Q: How does a small protein grip a surface crowded with carboxylates and aromatic rings? Acidic groups are costly to strip of water without a partner, while rings favor being covered. That is the problem at this site on Immunity protein 22, from Bacillaceae.

The target sequence is: MEQIGYVSLWIGKFSTSEELEKYLLVAYTEDGDAVPSQFEKDFKVDYFDEDFSEAHYANQDMRKLSHLLEGCSYDDVVIPNFVEKYREYLPDGFNSMILIYDFQHNKKSDNEIKGVKYLGSIRYE

The starting minibinder is: QPPAPFKLNAGFDSSLLIALIERKVVRFAGRLKAGAESPEALAAQFVRETDRLVAHYREVRREEAAQ

A: All the structures and binding changes here are computed predictions, not observations. The binder meets the target with an N-terminal loop and two helices. Each variant is compared with the parent sequence, meaning the best design up to that point.

Q: In the binder's loop, P3 rests on target Y74 and hydrogen-bonds to it through the backbone. F6 lies against target D51 and F52, with a backbone bond to S73. How would affinity compare with P3R/F6P?

A: Predicted affinity is about the same, so the parent sequence stays. R3 keeps the Y74 contacts, but P6 only grazes target E54 and S73. The two replacements could be individually neutral or could offset each other.

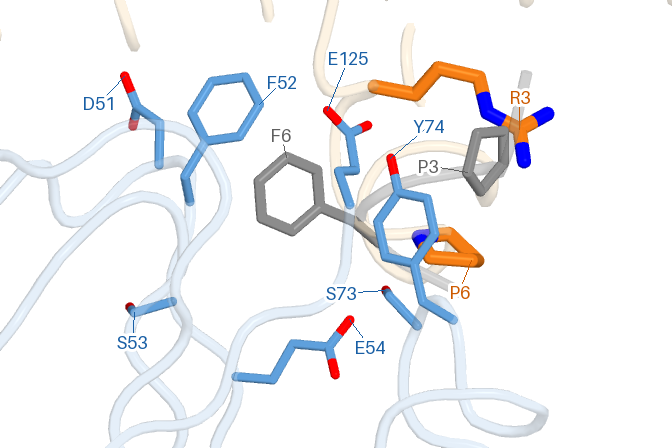
P3R/F6P near target D51, F52, S73 and Y74, with old side chains gray, new ones orange and target residues blue. These views use one predicted model apiece and draw its polar contacts as dashes; the discussion ignores those that don't recur across predictions.

Q: R23, in the binder's first helix, forms salt bridges with target E50 and D51. Is R23Y predicted to bind more strongly?

A: No, more weakly. Tyrosine hydrogen-bonds to E50, but both bridges go, the pose shifts and the loop loses bonds to target S73. A neutral ring is probably a poor substitute for a cation between two acids.

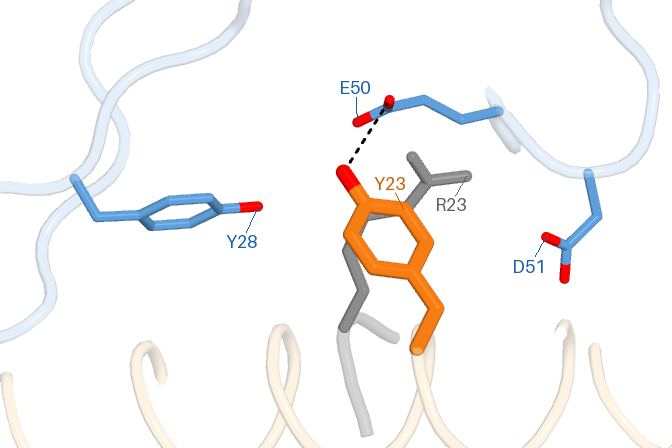
R23Y beside target Y28, E50 and D51.

Q: L53, in the binder's second helix, leans on target D51. Does L53K enhance binding?

A: No, predicted binding falls sharply, and no reliable bound arrangement emerges. Lysine might seem suited to an acidic neighbor, but this position may need leucine's nonpolar bulk.

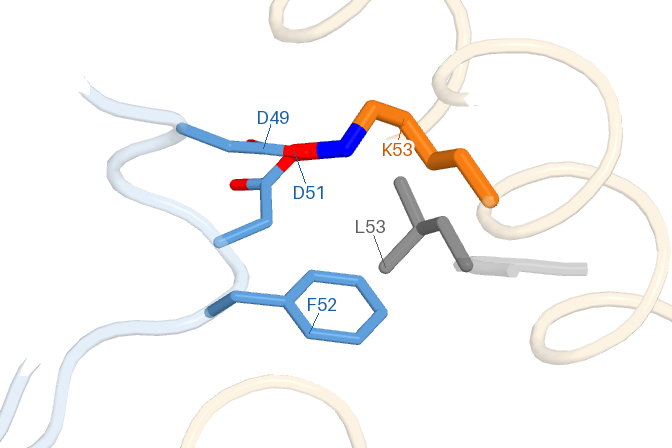
L53K with target D49, D51 and F52.

Q: Back to binder P3 on target Y74, along with second-helix Q45, which brushes target E2 and Y47. Is P3I/Q45A a keep, a cut or indifferent?

A: Cut; modelled binding worsens. I3 hardly reaches Y74, A45 has no lasting contact, and binder P5 loses its backbone bond to target S73. Neither replacement can be blamed alone.

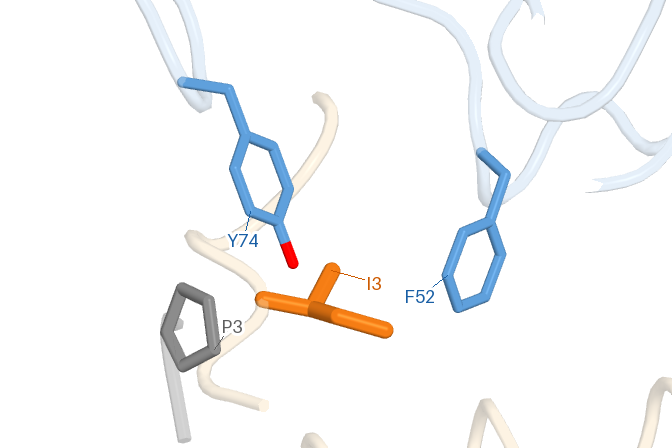
P3I near target F52 and Y74, with the old binder overlaid on the new pose.

Q: Binder K7, in the loop, skims target E54 and S73, while binder R23 bridges to target E50 and D51. What is the effect of K7L/R23A?

A: Negative, by prediction. L7 makes backbone bonds to E54 and S73, but A23 loses hold of the target and the pose moves. As with R23Y, losing the arginine's charge is a plausible cause, though it is not isolated here.

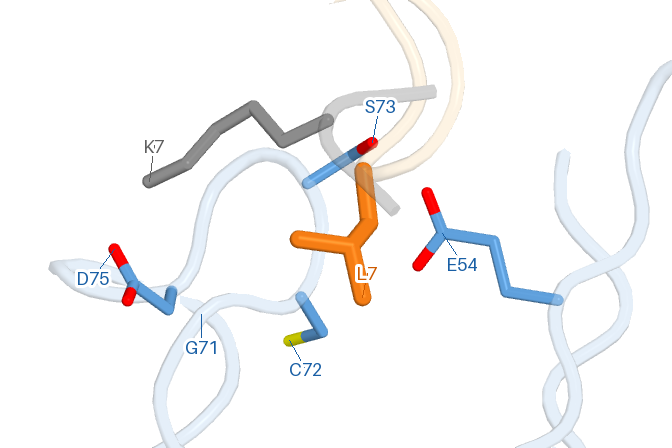
K7L alongside target E54, G71 and S73.

Q: Binder R27, in the first helix, lies against target Y28, A34 and Y47 and pairs with E40 and E50. Imagine changing only that, with R27V. How would affinity compare?

A: It is predicted to be far lower, with no dependable pose. Arginine offers a long packing surface and a charged tip, and a short valine presumably replaces neither.

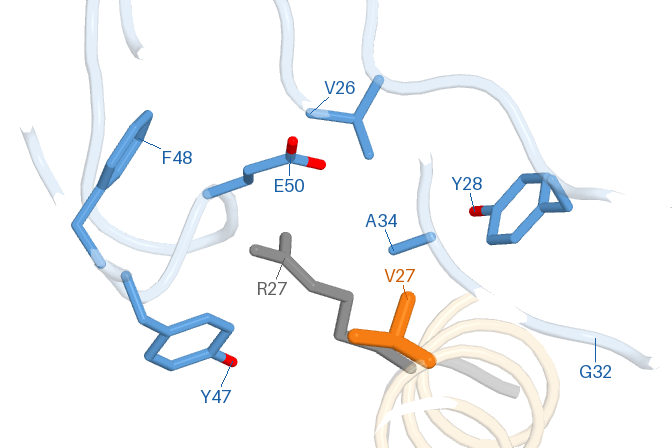
R27V among target Y28, A34, Y47 and E50.

Q: Binder Q45 makes only glancing contact with target E2 and Y47. Is Q45F expected to bind more strongly?

A: No, much more weakly, and its placement is uncertain. The ring may not fit, but glutamine's light contacts do not explain so large a loss.

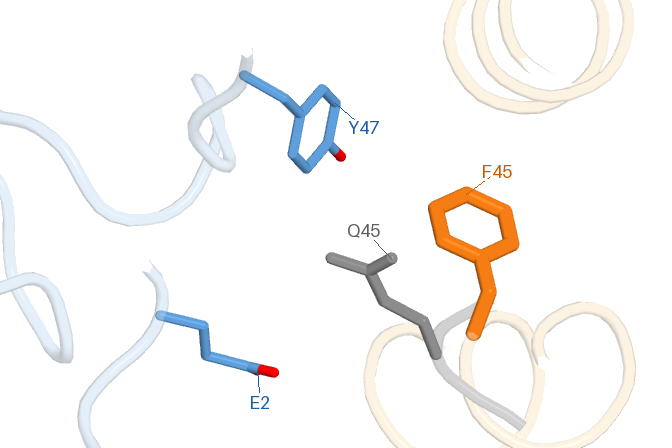
Q45F near target E2 and Y47, with the variant overlaid on the earlier pose.

Q: Binder L20, in the first helix, just reaches target D51. Does changing it together with the lightly engaged Q45, as L20E/Q45A, enhance binding?

A: No, it greatly reduces computed binding and leaves no trustworthy pose. A new carboxylate beside D51 could be repelled, although losing glutamine may also contribute.

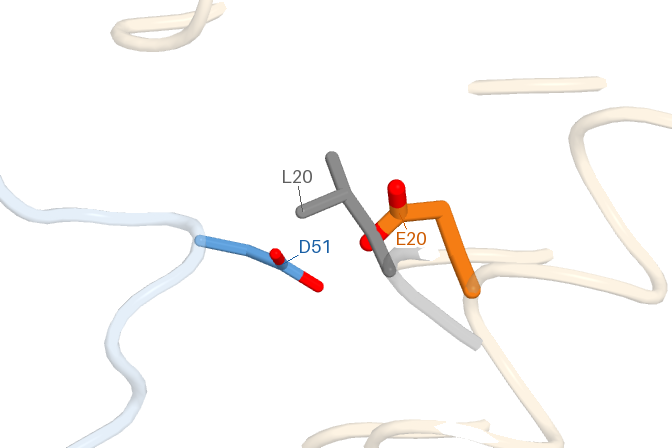
L20E next to target D51.

Q: Binder F6 covers target D51 and F52, and first-helix R31 rests on target Y47. What is your call on F6M/R31N?

A: Cut; predicted binding is far worse, and the complex is poorly defined. Giving up both an aromatic ring and a long side chain may weaken two packing sites, but their shares cannot be separated.

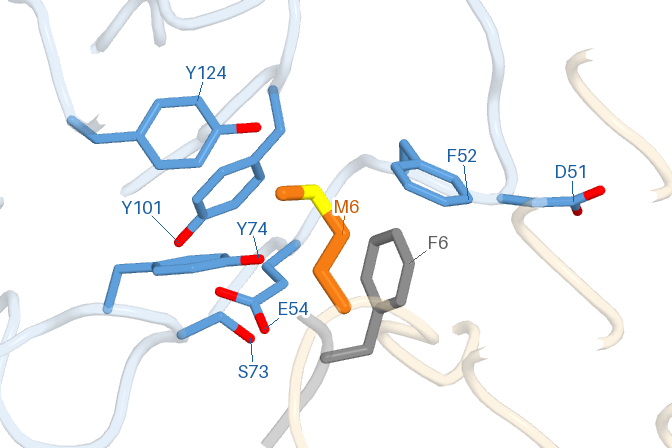
F6M near target D51, F52, Y74 and Y101, with the variant overlaid on the earlier pose.

Q: Binder E49, in the second helix, hydrogen-bonds to target Y47 and presses against Y47 and D49, yet sits near the like charges of target E2 and D49. What is the effect of E49S?

A: Strongly negative in the prediction, with no settled pose. Glutamate's hydrogen bond and packing seem to be worth more than any relief from repulsion.

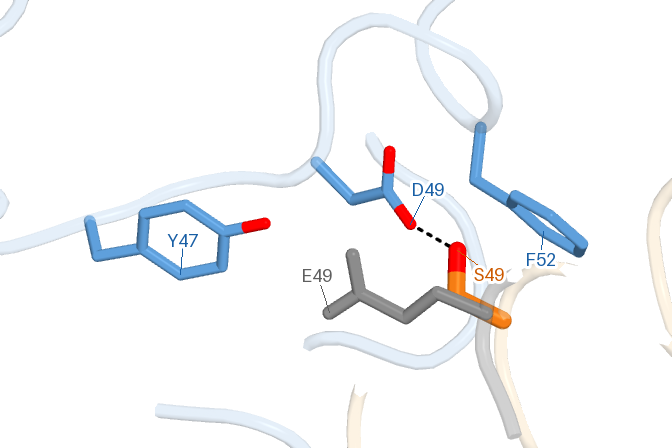
E49S with target Y47, D49 and F52.

Q: Binder K24, in the first helix, makes salt bridges to target D49 and D51. How would a K24L version compare?

A: Its expected affinity is much lower, and it cannot be placed with confidence. Leucine cannot pair with either acid, which suggests these bridges help anchor the helix.

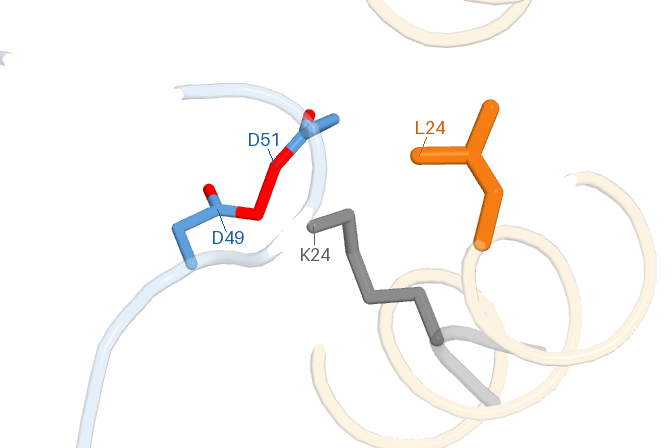
K24L facing target D49 and D51.

Q: Binder P3 has its packing and backbone bond with target Y74. Is P3R alone predicted to bind more strongly?

A: Yes, and it becomes the parent sequence. R3 itself has no persistent target contact. Instead, binder F6 leaves target D51 and gains packing against S73, Y74 and Y101. Arginine may let the loop rearrange to seat that ring, which could explain why P3R/F6P, lacking the ring, gains nothing. Removing proline may not be the whole story, since P3I/Q45A shows no such gain; positive charge near an acidic target could also help.

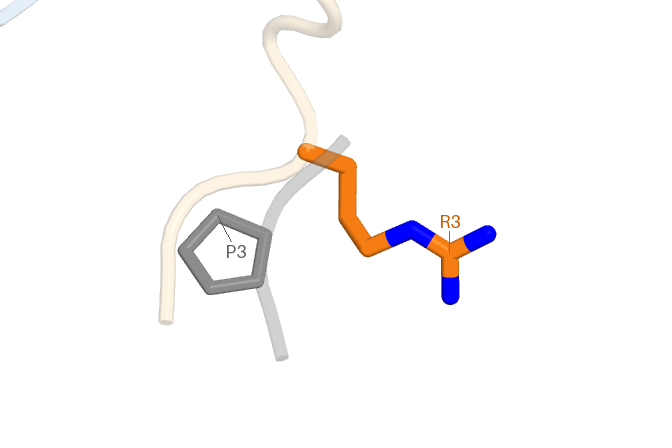
P3R with the old binder overlaid on the new pose and no target residue close enough to draw.

Q: Binder E37 sits in the loop between the helices, without a stable target contact. Does E37Y enhance binding?

A: No, modelled binding drops steeply. Y37 grazes target D46, and binder K7 loses a hydrogen bond to the backbone of target G71. These small changes do not account for the size of the drop.

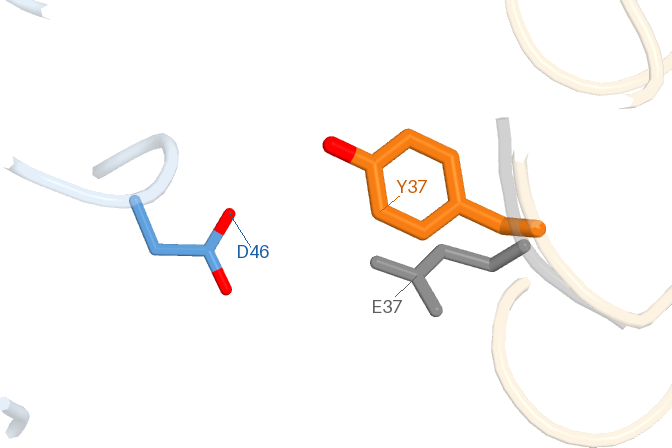
E37Y near target D46, with the old binder overlaid on the new pose.

Q: Binder E49 still bonds to target Y47 and lies against target D49. Keep, cut or indifferent on E49A?

A: Cut; predicted binding worsens. Alanine scarcely reaches either residue, and the bond from binder K7 to target G71 goes too. As with serine, a short side chain apparently cannot do glutamate's job.

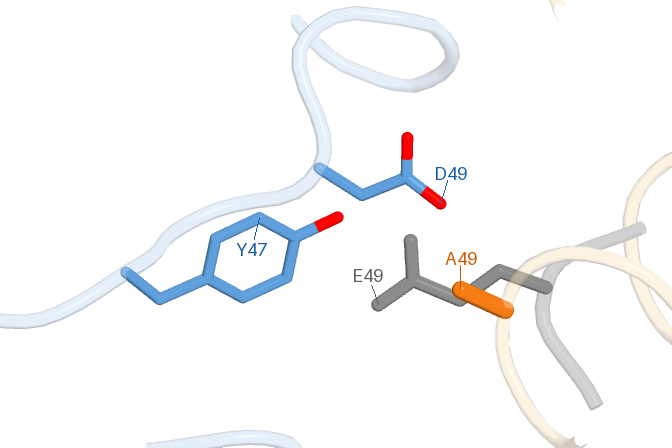
E49A beside target Y47 and D49.

Q: Binder Q45 now only brushes target Y47. What does Q45E do?

A: Negative, and the predicted loss is large. E45 brushes Y47 just as glutamine does, so contacts offer no explanation. Extra negative charge near an acidic surface is one possibility, but phenylalanine also fares badly here, so charge cannot be the only constraint.

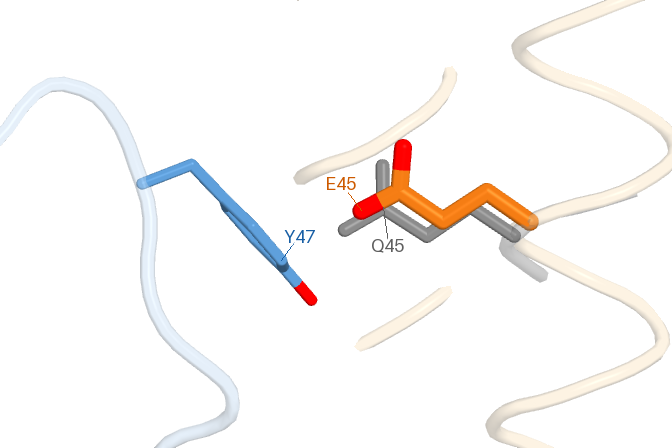
Q45E next to target Y47.

Q: Neither N9 in the binder's loop nor G30 in its first helix keeps contact with the target. How would affinity compare with N9R/G30T?

A: It is predicted to be higher, so both replacements join P3R in the parent sequence. R9 hydrogen-bonds to the backbone of target D51, while T30 nestles against target A34 and bonds to its backbone. Two idle positions now extend the interface, though either could supply most of the gain.

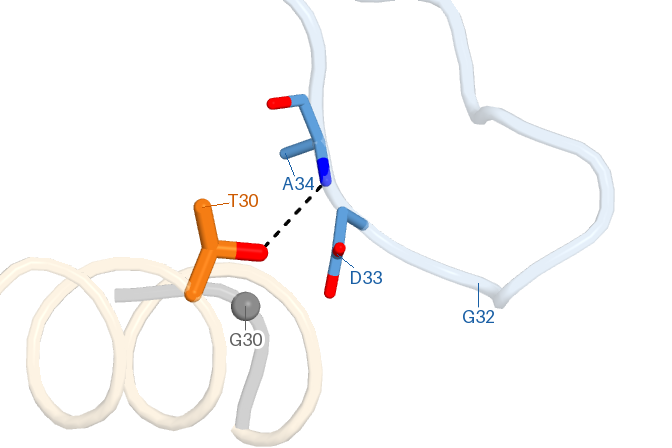
G30T with target G32, D33 and A34.

Q: Binder F6 now sits among target F52, S73, Y74, Y101 and Y124. Is F6L predicted to bind more strongly?

A: No, it appears weaker. L6 leaves that cluster to lie against target E54 and make a backbone bond to it, and binder R9 loses its bond to target D51. The aromatic pocket probably prefers a flat ring to a branched aliphatic chain.

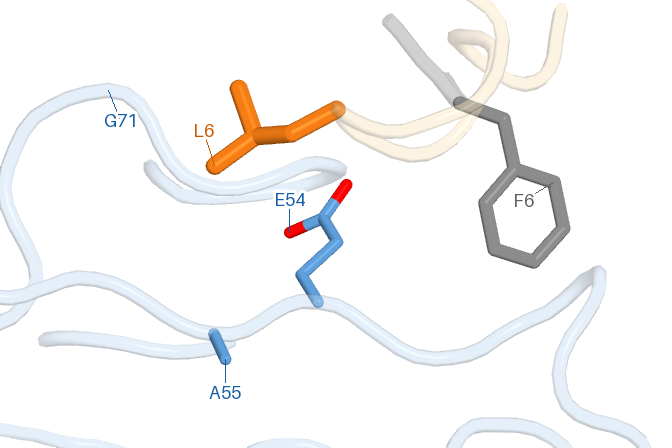
F6L near target E54, A55 and G71, with the old binder overlaid on the new pose.

Q: Binder A4, in the loop, rests on target Y74, and second-helix V47 has no regular target contact. Does A4P/V47R enhance binding?

A: No, computed binding is essentially unaltered, and the parent sequence stays. P4 touches Y74 only lightly and R47 finds no steady partner. Added positive charge does not seem to guarantee a gain, though the two replacements could mask each other.

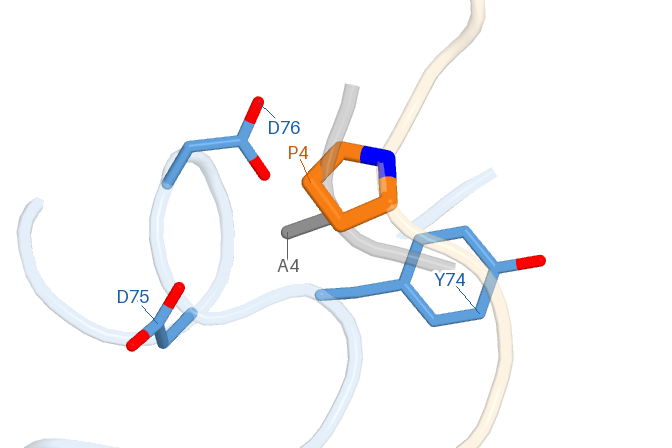
A4P near target Y74, D75 and D76.

Q: Which design comes out best overall?

A: The one carrying P3R/N9R/G30T. It is predicted to bind far better than the starting design, and its interface is modelled with confidence.

Its sequence is: QPRAPFKLRAGFDSSLLIALIERKVVRFATRLKAGAESPEALAAQFVRETDRLVAHYREVRREEAAQ

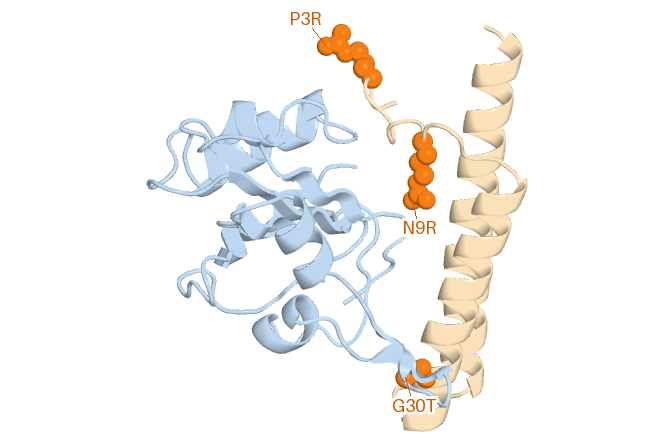
The whole final complex, with the target pale blue, the binder pale orange and the side chains changed by P3R/N9R/G30T as orange spheres.

Q: So what does this target want from a binder?

A: The predictions favor positive side chains placed directly against its acids: binder R23 with target E50 and D51, binder K24 with target D49 and D51, and binder R27 with target E40 and E50. Binder K33, R48 and R52 add further salt bridges, although no variant tests them.

They also favor covering the target's rings. That means phenylalanine at binder position 6 for the pocket around target F52, Y74, Y101 and Y124, leucine at binder position 53 against target D51 and F52, and glutamate at binder position 49 to reach target Y47 despite the nearby like charges. Binder R3 seems to help indirectly, while R9 and T30, favored as a pair, add hydrogen bonds to the target's backbone.

The predictions argue against neutralizing binder R23, K24 or R27, removing the ring of F6, shortening E49 or putting lysine in place of L53. They also favor leaving binder E37 and Q45 alone, since a residue with little visible contact is not necessarily free to change.